Biochemist: The target is a glutaredoxin domain-containing protein from Alphaproteobacteria, and the starting design is a 91-residue minibinder.

Target: MPKAILYRMDLPNYTCGYGTAARDLLRQQNYDIEEHILRTRRETDAFKDKHHITTTPLIFIDGAKIGGFTDLKKHLKAKKPNTKRFWKR

Starting design: FNETLNAGNVNLAREYMLEFILFEDEEAAEDYANFSPLFDAARRGELRGALSPRDIRAAENFLREMSRKYAKEPEYQRLFRFLARLVRAAQ

The predicted pose of the binder on its target:
Amino acid sequence: MPKAILYRMDLPNYTCGYGTAARDLLRQQNYDIEEHILRTRRETDAFKDKHHITTTPLIFIDGAKIGGFTDLKKHLKAKKPNTKRFWKR
Amino acid sequence: FNETLNAGNVNLAREYMLEFILFEDEEAAEDYANFSPLFDAARRGELRGALSPRDIRAAENFLREMSRKYAKEPEYQRLFRFLARLVRAAQ
Repeated sequence: MPKAILYRMDLPNYTCGYGTAARDLLRQQNYDIEEHILRTRRETDAFKDKHHITTTPLIFIDGAKIGGFTDLKKHLKAKKPNTKRFWKR
Repeated sequence: FNETLNAGNVNLAREYMLEFILFEDEEAAEDYANFSPLFDAARRGELRGALSPRDIRAAENFLREMSRKYAKEPEYQRLFRFLARLVRAAQ
């Protein structure tokens, strides 16, 4: 069972859309998700500095750093060829 | 996919929105956070009040933009109409 670690931002007045979409994409693909929620701007900025990233989310799959949302998209598309069967129901 | 507001169609709409983001328009992910609470609330039958008025306006603005951008895509229009119904029901 594949494991994912997801760091996403969820502030009082702002929830990261890319992080939320990443969570739900990983759930859809049956990953065992370990979520780490960044709840303040200061905490988020410190996290970004620590990991040398400019955006959230940050995603690891089976211990390997995948990157952010665009990287997750590429990872998922590589495992599941571009099929649009859901739209044809 | 009919457009009746029920738990099954809410689950399908979430799947379709995620696929839309993944394969058609990655930038739409920015707005996904406005719809995720609606999907959860609709499954529990607690849709009214699930979004603040500001977040409702943001969701409406997004759906207008998407409807215009994808005006020639009937399947996307069906998704956007369903999402708009969720937003209206949340008011």

How does the binder sit?

Structural biologist: Every structure and outcome here is a computational prediction, not a measurement. In the binder's first helix, Leu18, Ile21 and Leu22 lie against a target surface that includes Ala21, Leu25 and Phe69. From its second helix, Glu26 reaches the target's Thr70 and Lys73, and Tyr32 hydrogen-bonds to the target's Asp24. The binder's Tyr16, Phe20, Glu75 and Tyr76 gather around Trp87 in the target's tail.

Biochemist: What does the first trial, Leu12→Glu + Ile21→Met + Glu30→Ser + Tyr76→Met, do to the binder?

Structural biologist: The modelled interface deteriorates sharply, and no reliable pose emerges. Leu12 only grazes the target, but Ile21, Glu30 and Tyr76 normally cover its Phe69, Tyr18 and Trp87. Disturbing three aromatic contacts at once may be too much.

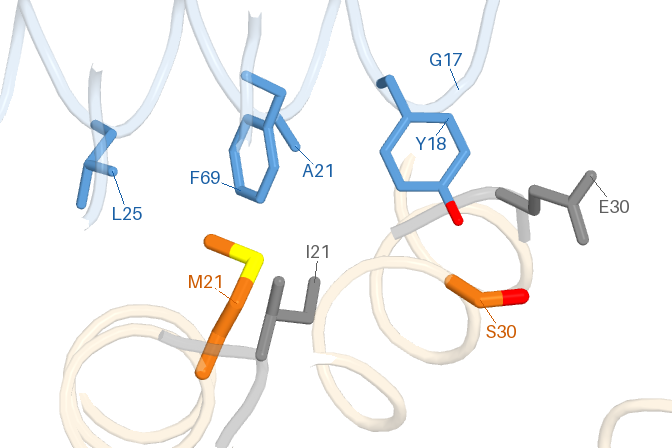
Ile21→Met and Glu30→Ser near the target's Tyr18 and Phe69, with old side chains gray, new ones orange and target residues blue. These views use one predicted model apiece and draw its polar contacts as dashes; the discussion ignores those that don't recur across predictions.

Biochemist: And Tyr16→Phe + Glu75→Asp?

Structural biologist: Predicted binding is essentially unchanged, so the start remains the running best. Phe16 keeps the ring contacts but has no hydroxyl to bond to the backbone of the target's Phe86, and the shorter Asp75 hardly reaches Trp87. That hydrogen bond seems dispensable, though a new one from the binder's Ser36 to the target's Asp24 may compensate.

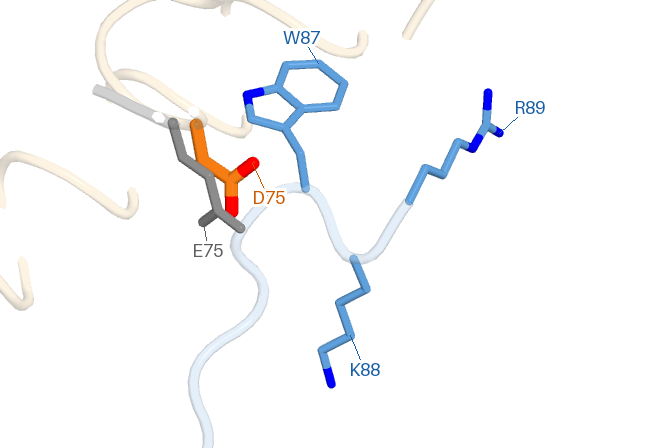
Glu75→Asp beside the target's Trp87, Lys88 and Arg89.

Biochemist: How about Leu18→Phe + Leu22→Phe + Ala29→Leu + Glu30→Leu?

Structural biologist: This is predicted to be strongly deleterious, leaving no trustworthy pose. Both original leucines touch the target's Leu25, and Ala29 nestles against its Tyr18 and Phe69. Enlarging all three plausibly overfills the interface.

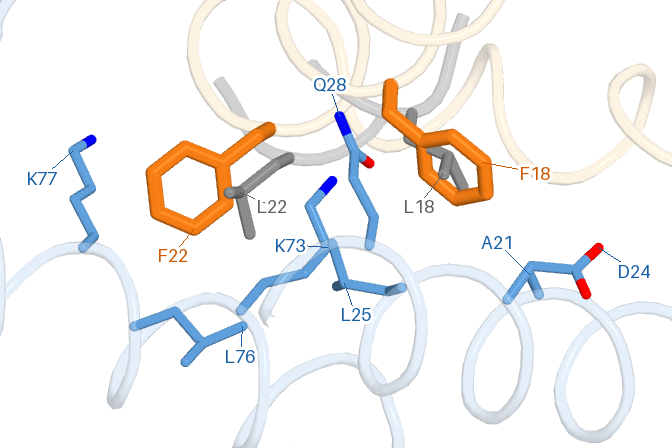
Leu18→Phe and Leu22→Phe near the target's Ala21, Leu25 and Lys73.

Biochemist: What about Leu12→Ala + Glu26→Met + Ala29→Arg + Ala33→Glu?

Structural biologist: The set is computed to be very unfavorable, and the binder cannot be placed reliably. Methionine cannot replace Glu26's salt bridge to the target's Lys73, and two small alanines at the interface become long, charged residues. Either could contribute.

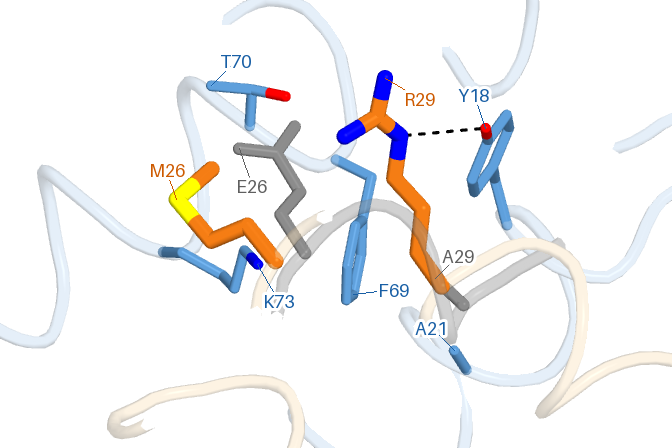
Ala29→Arg and Glu26→Met by the target's Tyr18, Phe69, Thr70 and Lys73.

Biochemist: What happens with Phe23→His + Ala33→Leu?

Structural biologist: Predicted binding is reduced. His23 retains the target's Lys77 and adds Asn82, while Leu33 still meets its Thr15. However, the binder's Leu18 and Leu22 lose the target's Ala21 and Leu25, respectively, suggesting looser hydrophobic packing.

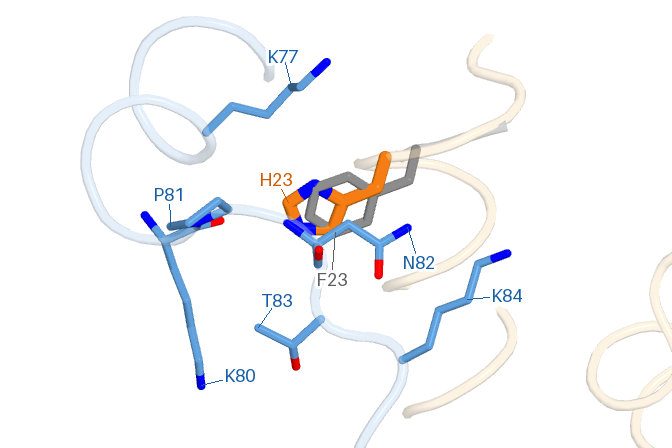
Phe23→His near the target's Lys77 and Asn82.

Biochemist: And Leu18→Phe + Phe20→Leu + Glu30→Asp + Tyr76→Leu?

Structural biologist: They are predicted to be very harmful, with no dependable pose. Two rings leave the target's Trp87, the side chain on its Tyr18 shortens, and a ring arrives by its Ala21 and Leu25. The blame cannot be apportioned.

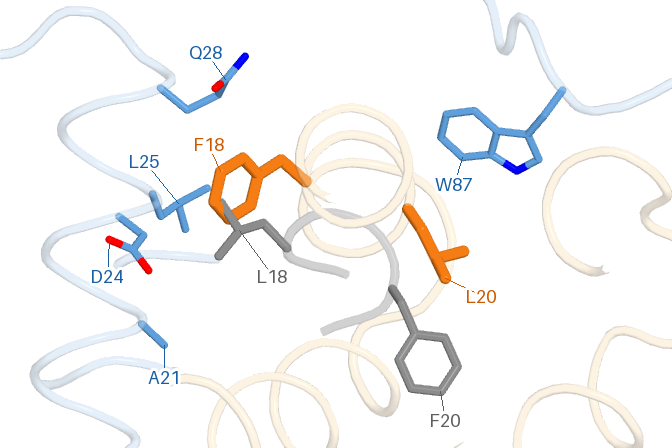
Leu18→Phe and Phe20→Leu with the target's Ala21, Leu25 and Trp87.

Biochemist: What of Leu18→Phe + Phe23→Leu?

Structural biologist: The modelled interface deteriorates severely, again without a settled pose. Phe18 is common to three such collapses, so it may fit poorly against the target's helix. Yet it never appears alone, and removing the ring beside the target's Lys77 could also matter.

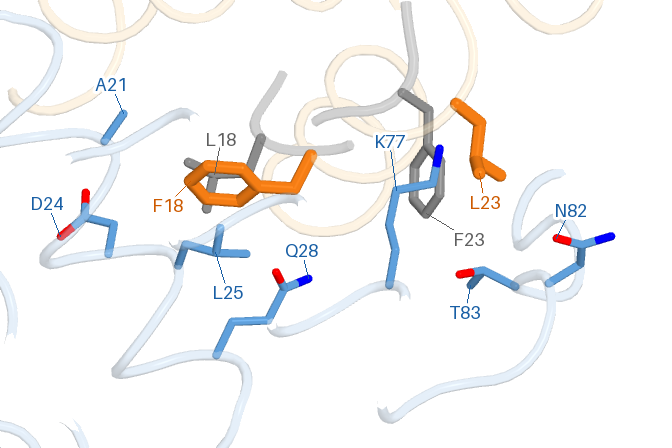
Leu18→Phe and Phe23→Leu near the target's Asp24, Leu25 and Lys77.

Biochemist: How does Tyr16→Arg + Phe23→Tyr + Ala33→Ser + Pro74→Arg fare?

Structural biologist: It is predicted to be beneficial and becomes the running best, carrying all four mutations forward. Ser33 adds a hydrogen bond to the backbone of the target's Thr15 with little extra bulk. Arg16 still lies on the target's Phe86 and Trp87, as arginine often does with aromatic rings, and Tyr23 stays on its Lys77. Arg74 makes no lasting contact. The binder's Arg14 loses both a salt bridge to the target's Asp24 and a repulsive approach to its Arg23. No single mutation can be credited.

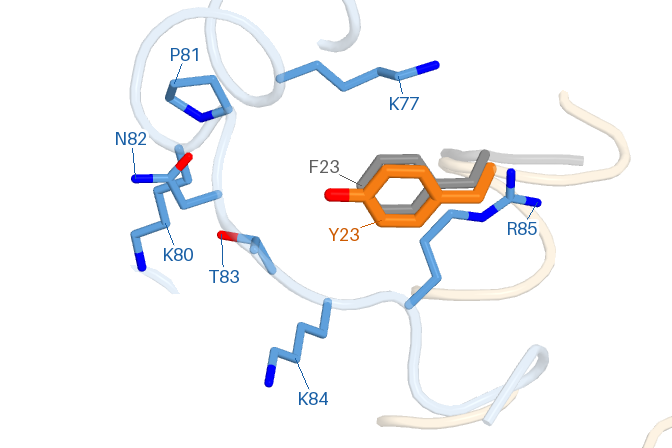
Phe23→Tyr among the target's Lys77, Asn82 and Arg85.

Biochemist: From there, what does Tyr23→His + Glu26→Trp do?

Structural biologist: Predicted binding is greatly reduced, and no credible pose remains. Tryptophan puts a bulky, uncharged ring where glutamate pairs with the target's Thr70 and Lys73. His23 also features in an earlier setback, so both are suspect.

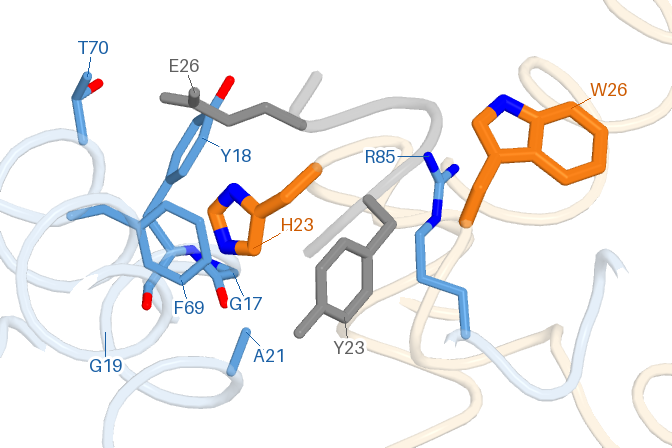
Glu26→Trp and Tyr23→His, overlaid on the earlier design's pose, with the target's Phe69, Thr70 and Arg85.

Biochemist: And Glu19→Ile + Leu22→Trp?

Structural biologist: The pair is computed to be highly unfavorable, with no convincing placement. Tryptophan may be too large for Leu22's place against the target's Lys73 and Lys77, while Ile19 removes an acid next to its basic tail.

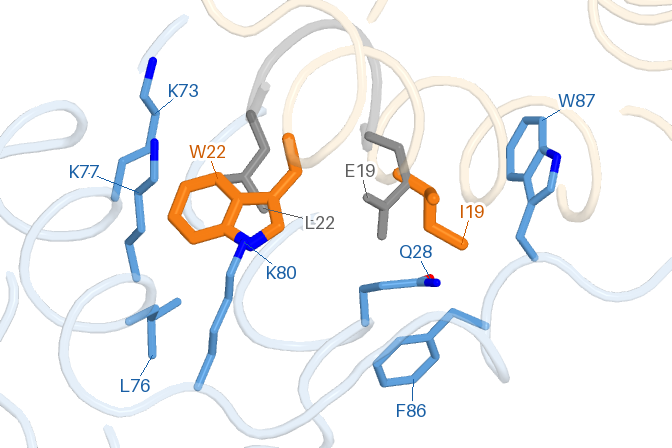
Leu22→Trp and Glu19→Ile near the target's Lys73, Lys77 and Trp87.

Biochemist: What about Leu22→Phe + Tyr23→Ile + Glu30→Arg + Glu75→Leu?

Structural biologist: The modelled interface deteriorates. Phe22 actually reaches further, to the target's Leu25 and Leu76, and Arg30 and Leu75 keep their aromatic partners. But Ile23 gives up the target's Lys77, and the binder's Leu18 slips off Leu25. Extra contact at one position apparently does not offset the other changes.

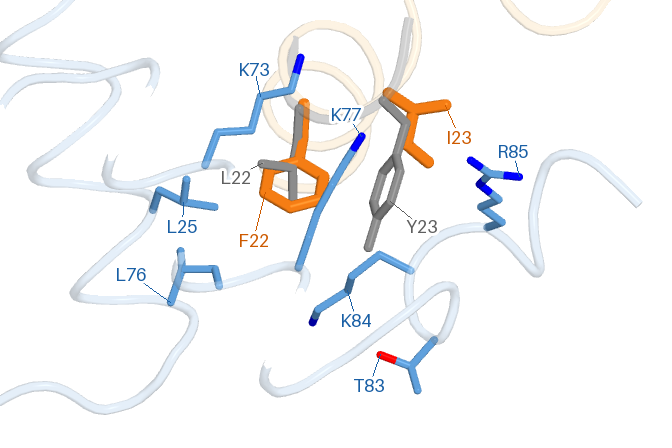
Leu22→Phe and Tyr23→Ile by the target's Leu25, Leu76 and Lys77.

Biochemist: How does Arg16→Ala + Glu26→Asp turn out?

Structural biologist: It is predicted to be harmful. Ala16 keeps the target's Trp87 but loses Phe86. Asp26 preserves the salt bridge to the target's Lys73, yet, one carbon shorter, loses the packing on Phe69 and Thr70 and the hydrogen bond to Thr70. Reach appears to matter as well as charge.

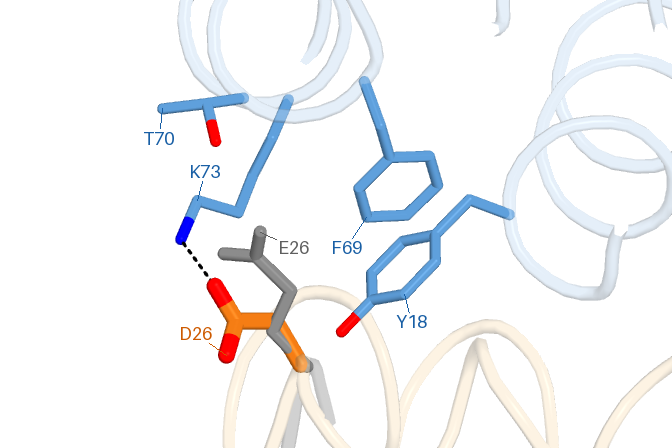
Glu26→Asp facing the target's Phe69, Thr70 and Lys73.

Biochemist: And Glu24→Val + Tyr76→Leu?

Structural biologist: The modelled interface improves, and both mutations enter the running best. The binder's Glu24 has no steady partner, whereas Val24 joins Leu76 against the target's Trp87, plausibly giving that ring a more hydrophobic seat. The binder's Asp40 also gains a salt bridge to the target's Arg23, although Asp40 and Arg43 now approach like charges, the target's Asp24 and Arg27. Leu76's earlier appearance in a setback evidently does not rule it out.

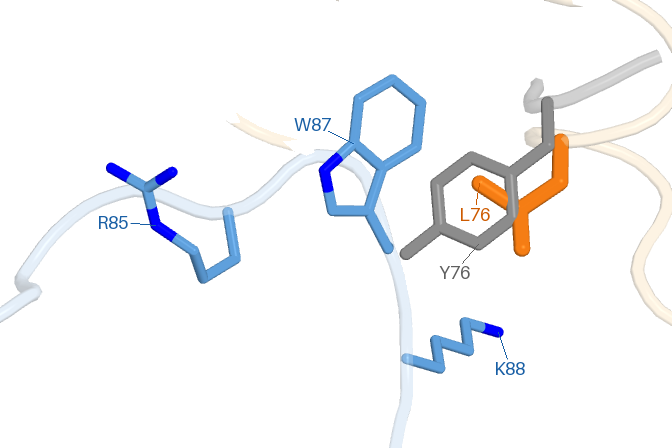
Tyr76→Leu beside the target's Arg85, Trp87 and Lys88.

Biochemist: What does Tyr23→Arg + Glu30→Tyr do to that design?

Structural biologist: Predicted binding is sharply reduced. Tyr23 rests on the target's Lys77 and Arg85, but Arg23 on the binder merely brushes Lys80, perhaps repelled by these positive charges. Tyr30 keeps the target's Tyr18, while the salt bridge from the binder's Asp40 disappears.

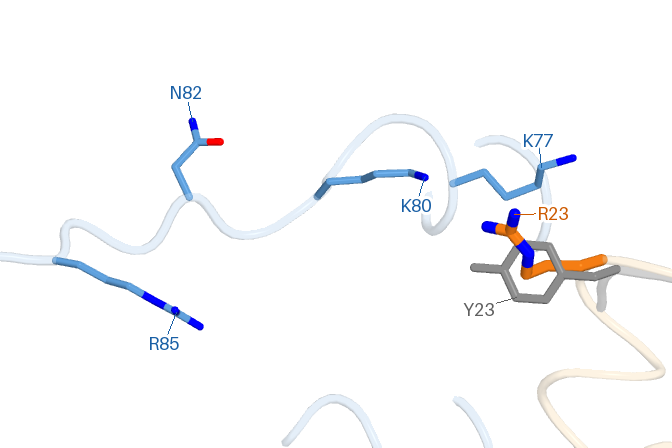
Tyr23→Arg near the target's Lys77, Lys80 and Arg85.

Biochemist: And Ile21→Val + Glu26→Arg + Arg43→Tyr + Glu73→Arg?

Structural biologist: The combination is predicted to be severely deleterious, yielding no reliable pose. Arg26 would face the target's Lys73 with a like charge, and Val21 offers less surface to its Phe69. Any relief from removing Arg43 near the target's Arg27 is not enough.

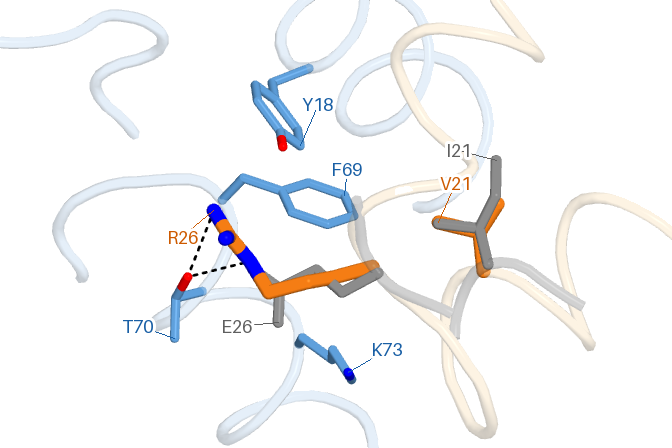
Glu26→Arg and Ile21→Val by the target's Phe69, Thr70 and Lys73.

Biochemist: What about Glu19→Asn + Leu76→Ile?

Structural biologist: That is computed to be unfavorable. Both stay on the target's Trp87, but neutral Asn19 forfeits the salt bridge Glu19 makes to its Arg85 in the running best. The binder's Arg16, Leu18 and Asp40 each lose a contact too, so the cost may be spread out.

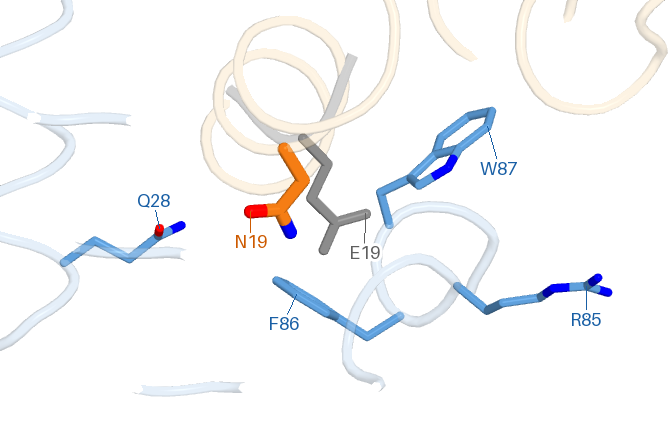
Glu19→Asn beside the target's Arg85, Phe86 and Trp87.

Biochemist: How does Glu30→Leu + Tyr32→His + Ser33→Leu + Asp40→Gln fare?

Structural biologist: The modelled interface deteriorates greatly, and the binder shifts. His32 abandons the target's Thr20, Ala21 and Asp24 for Tyr14, Leu33 cannot make serine's hydrogen bond, and Gln40 loses the salt bridge. Leu30 gains the target's Phe69, but the binder's Glu26 loses it. The second helix's polar contacts probably help hold it in register.

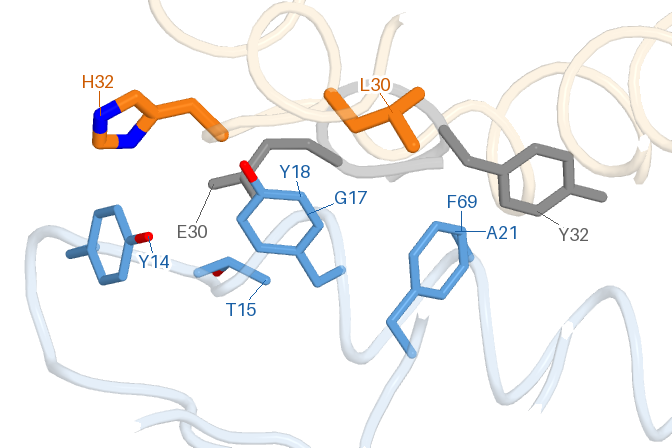
Tyr32→His and Glu30→Leu near the target's Tyr14, Tyr18 and Phe69, with the old binder overlaid on the new pose.

Biochemist: And Glu30→Asp + Ser33→Asn?

Structural biologist: They are predicted to be very harmful. Asp30 still touches the target's Tyr18, and Asn33 trades its Thr15 for hydrogen bonds to Thr20 and the Cys16 backbone. These contacts do not explain so large a drop.

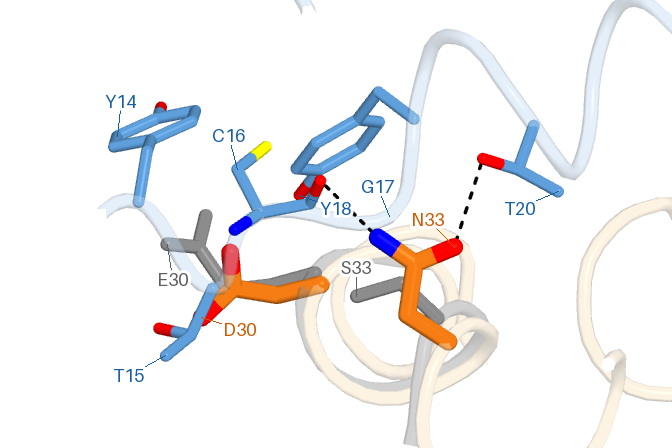
Ser33→Asn and Glu30→Asp near the target's Thr15, Cys16, Tyr18 and Thr20.

Biochemist: What happens with Arg16→Asn + Phe20→Gln + Asp40→Glu + Leu79→Arg?

Structural biologist: Predicted binding is drastically reduced, with no dependable pose. Positions 16, 20 and 79 all line the seat for the target's Trp87, and these polar replacements probably spoil it. Glu40 keeps its charge but lengthens beside the target's Arg23 and Asp24, with unknown effect.

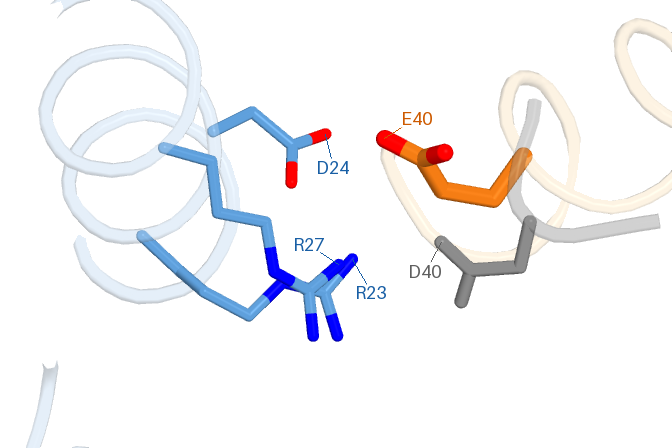
Asp40→Glu, overlaid on the earlier design's pose, near the target's Arg23, Asp24 and Arg27.

Biochemist: Which design comes out best overall?

Structural biologist: The one carrying Tyr16→Arg + Phe23→Tyr + Glu24→Val + Ala33→Ser + Pro74→Arg + Tyr76→Leu. Its predicted binding is greatly improved over the start, and its interface is modelled with confidence.

Final design: FNETLNAGNVNLARERMLEFILYVDEEAAEDYSNFSPLFDAARRGELRGALSPRDIRAAENFLREMSRKYAKERELQRLFRFLARLVRAAQ

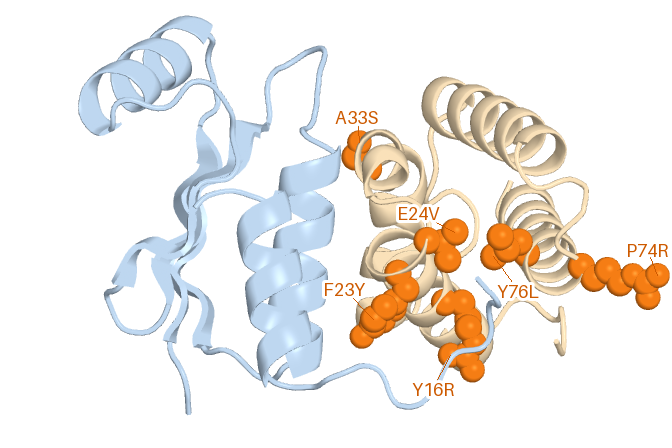
The whole final complex, with the target pale blue, the binder pale orange and side chains that differ from the start as orange spheres.

Biochemist: So what does this target want from a binder?

Structural biologist: The predictions favor a largely hydrophobic seat for its Trp87, built from the binder's Phe20, Val24, Leu76 and Leu79 and flanked by Arg16. Against its helices, they favor the binder's modestly sized Leu18, Ile21, Leu22 and Ala29, with a tyrosine at 23 lying on the target's Lys77 and Arg85.

For polar contacts, they favor Glu26 for the target's Thr70 and Lys73, Glu19 for its Arg85, Tyr32 for its Asp24, Asp40 for its Arg23 and a small Ser33 for its Thr15 backbone. Every variant replacing the binder's Glu26 or Glu30 fares worse, although Glu30's contact with the target's Tyr18 does not show why.

They disfavor extra bulk at binder positions 18, 22, 29 and 33, positive charge at 23 or 26, and stripping hydrophobic side chains from around the target's Trp87. Since the mutations always come in groups, each of these preferences remains an inference.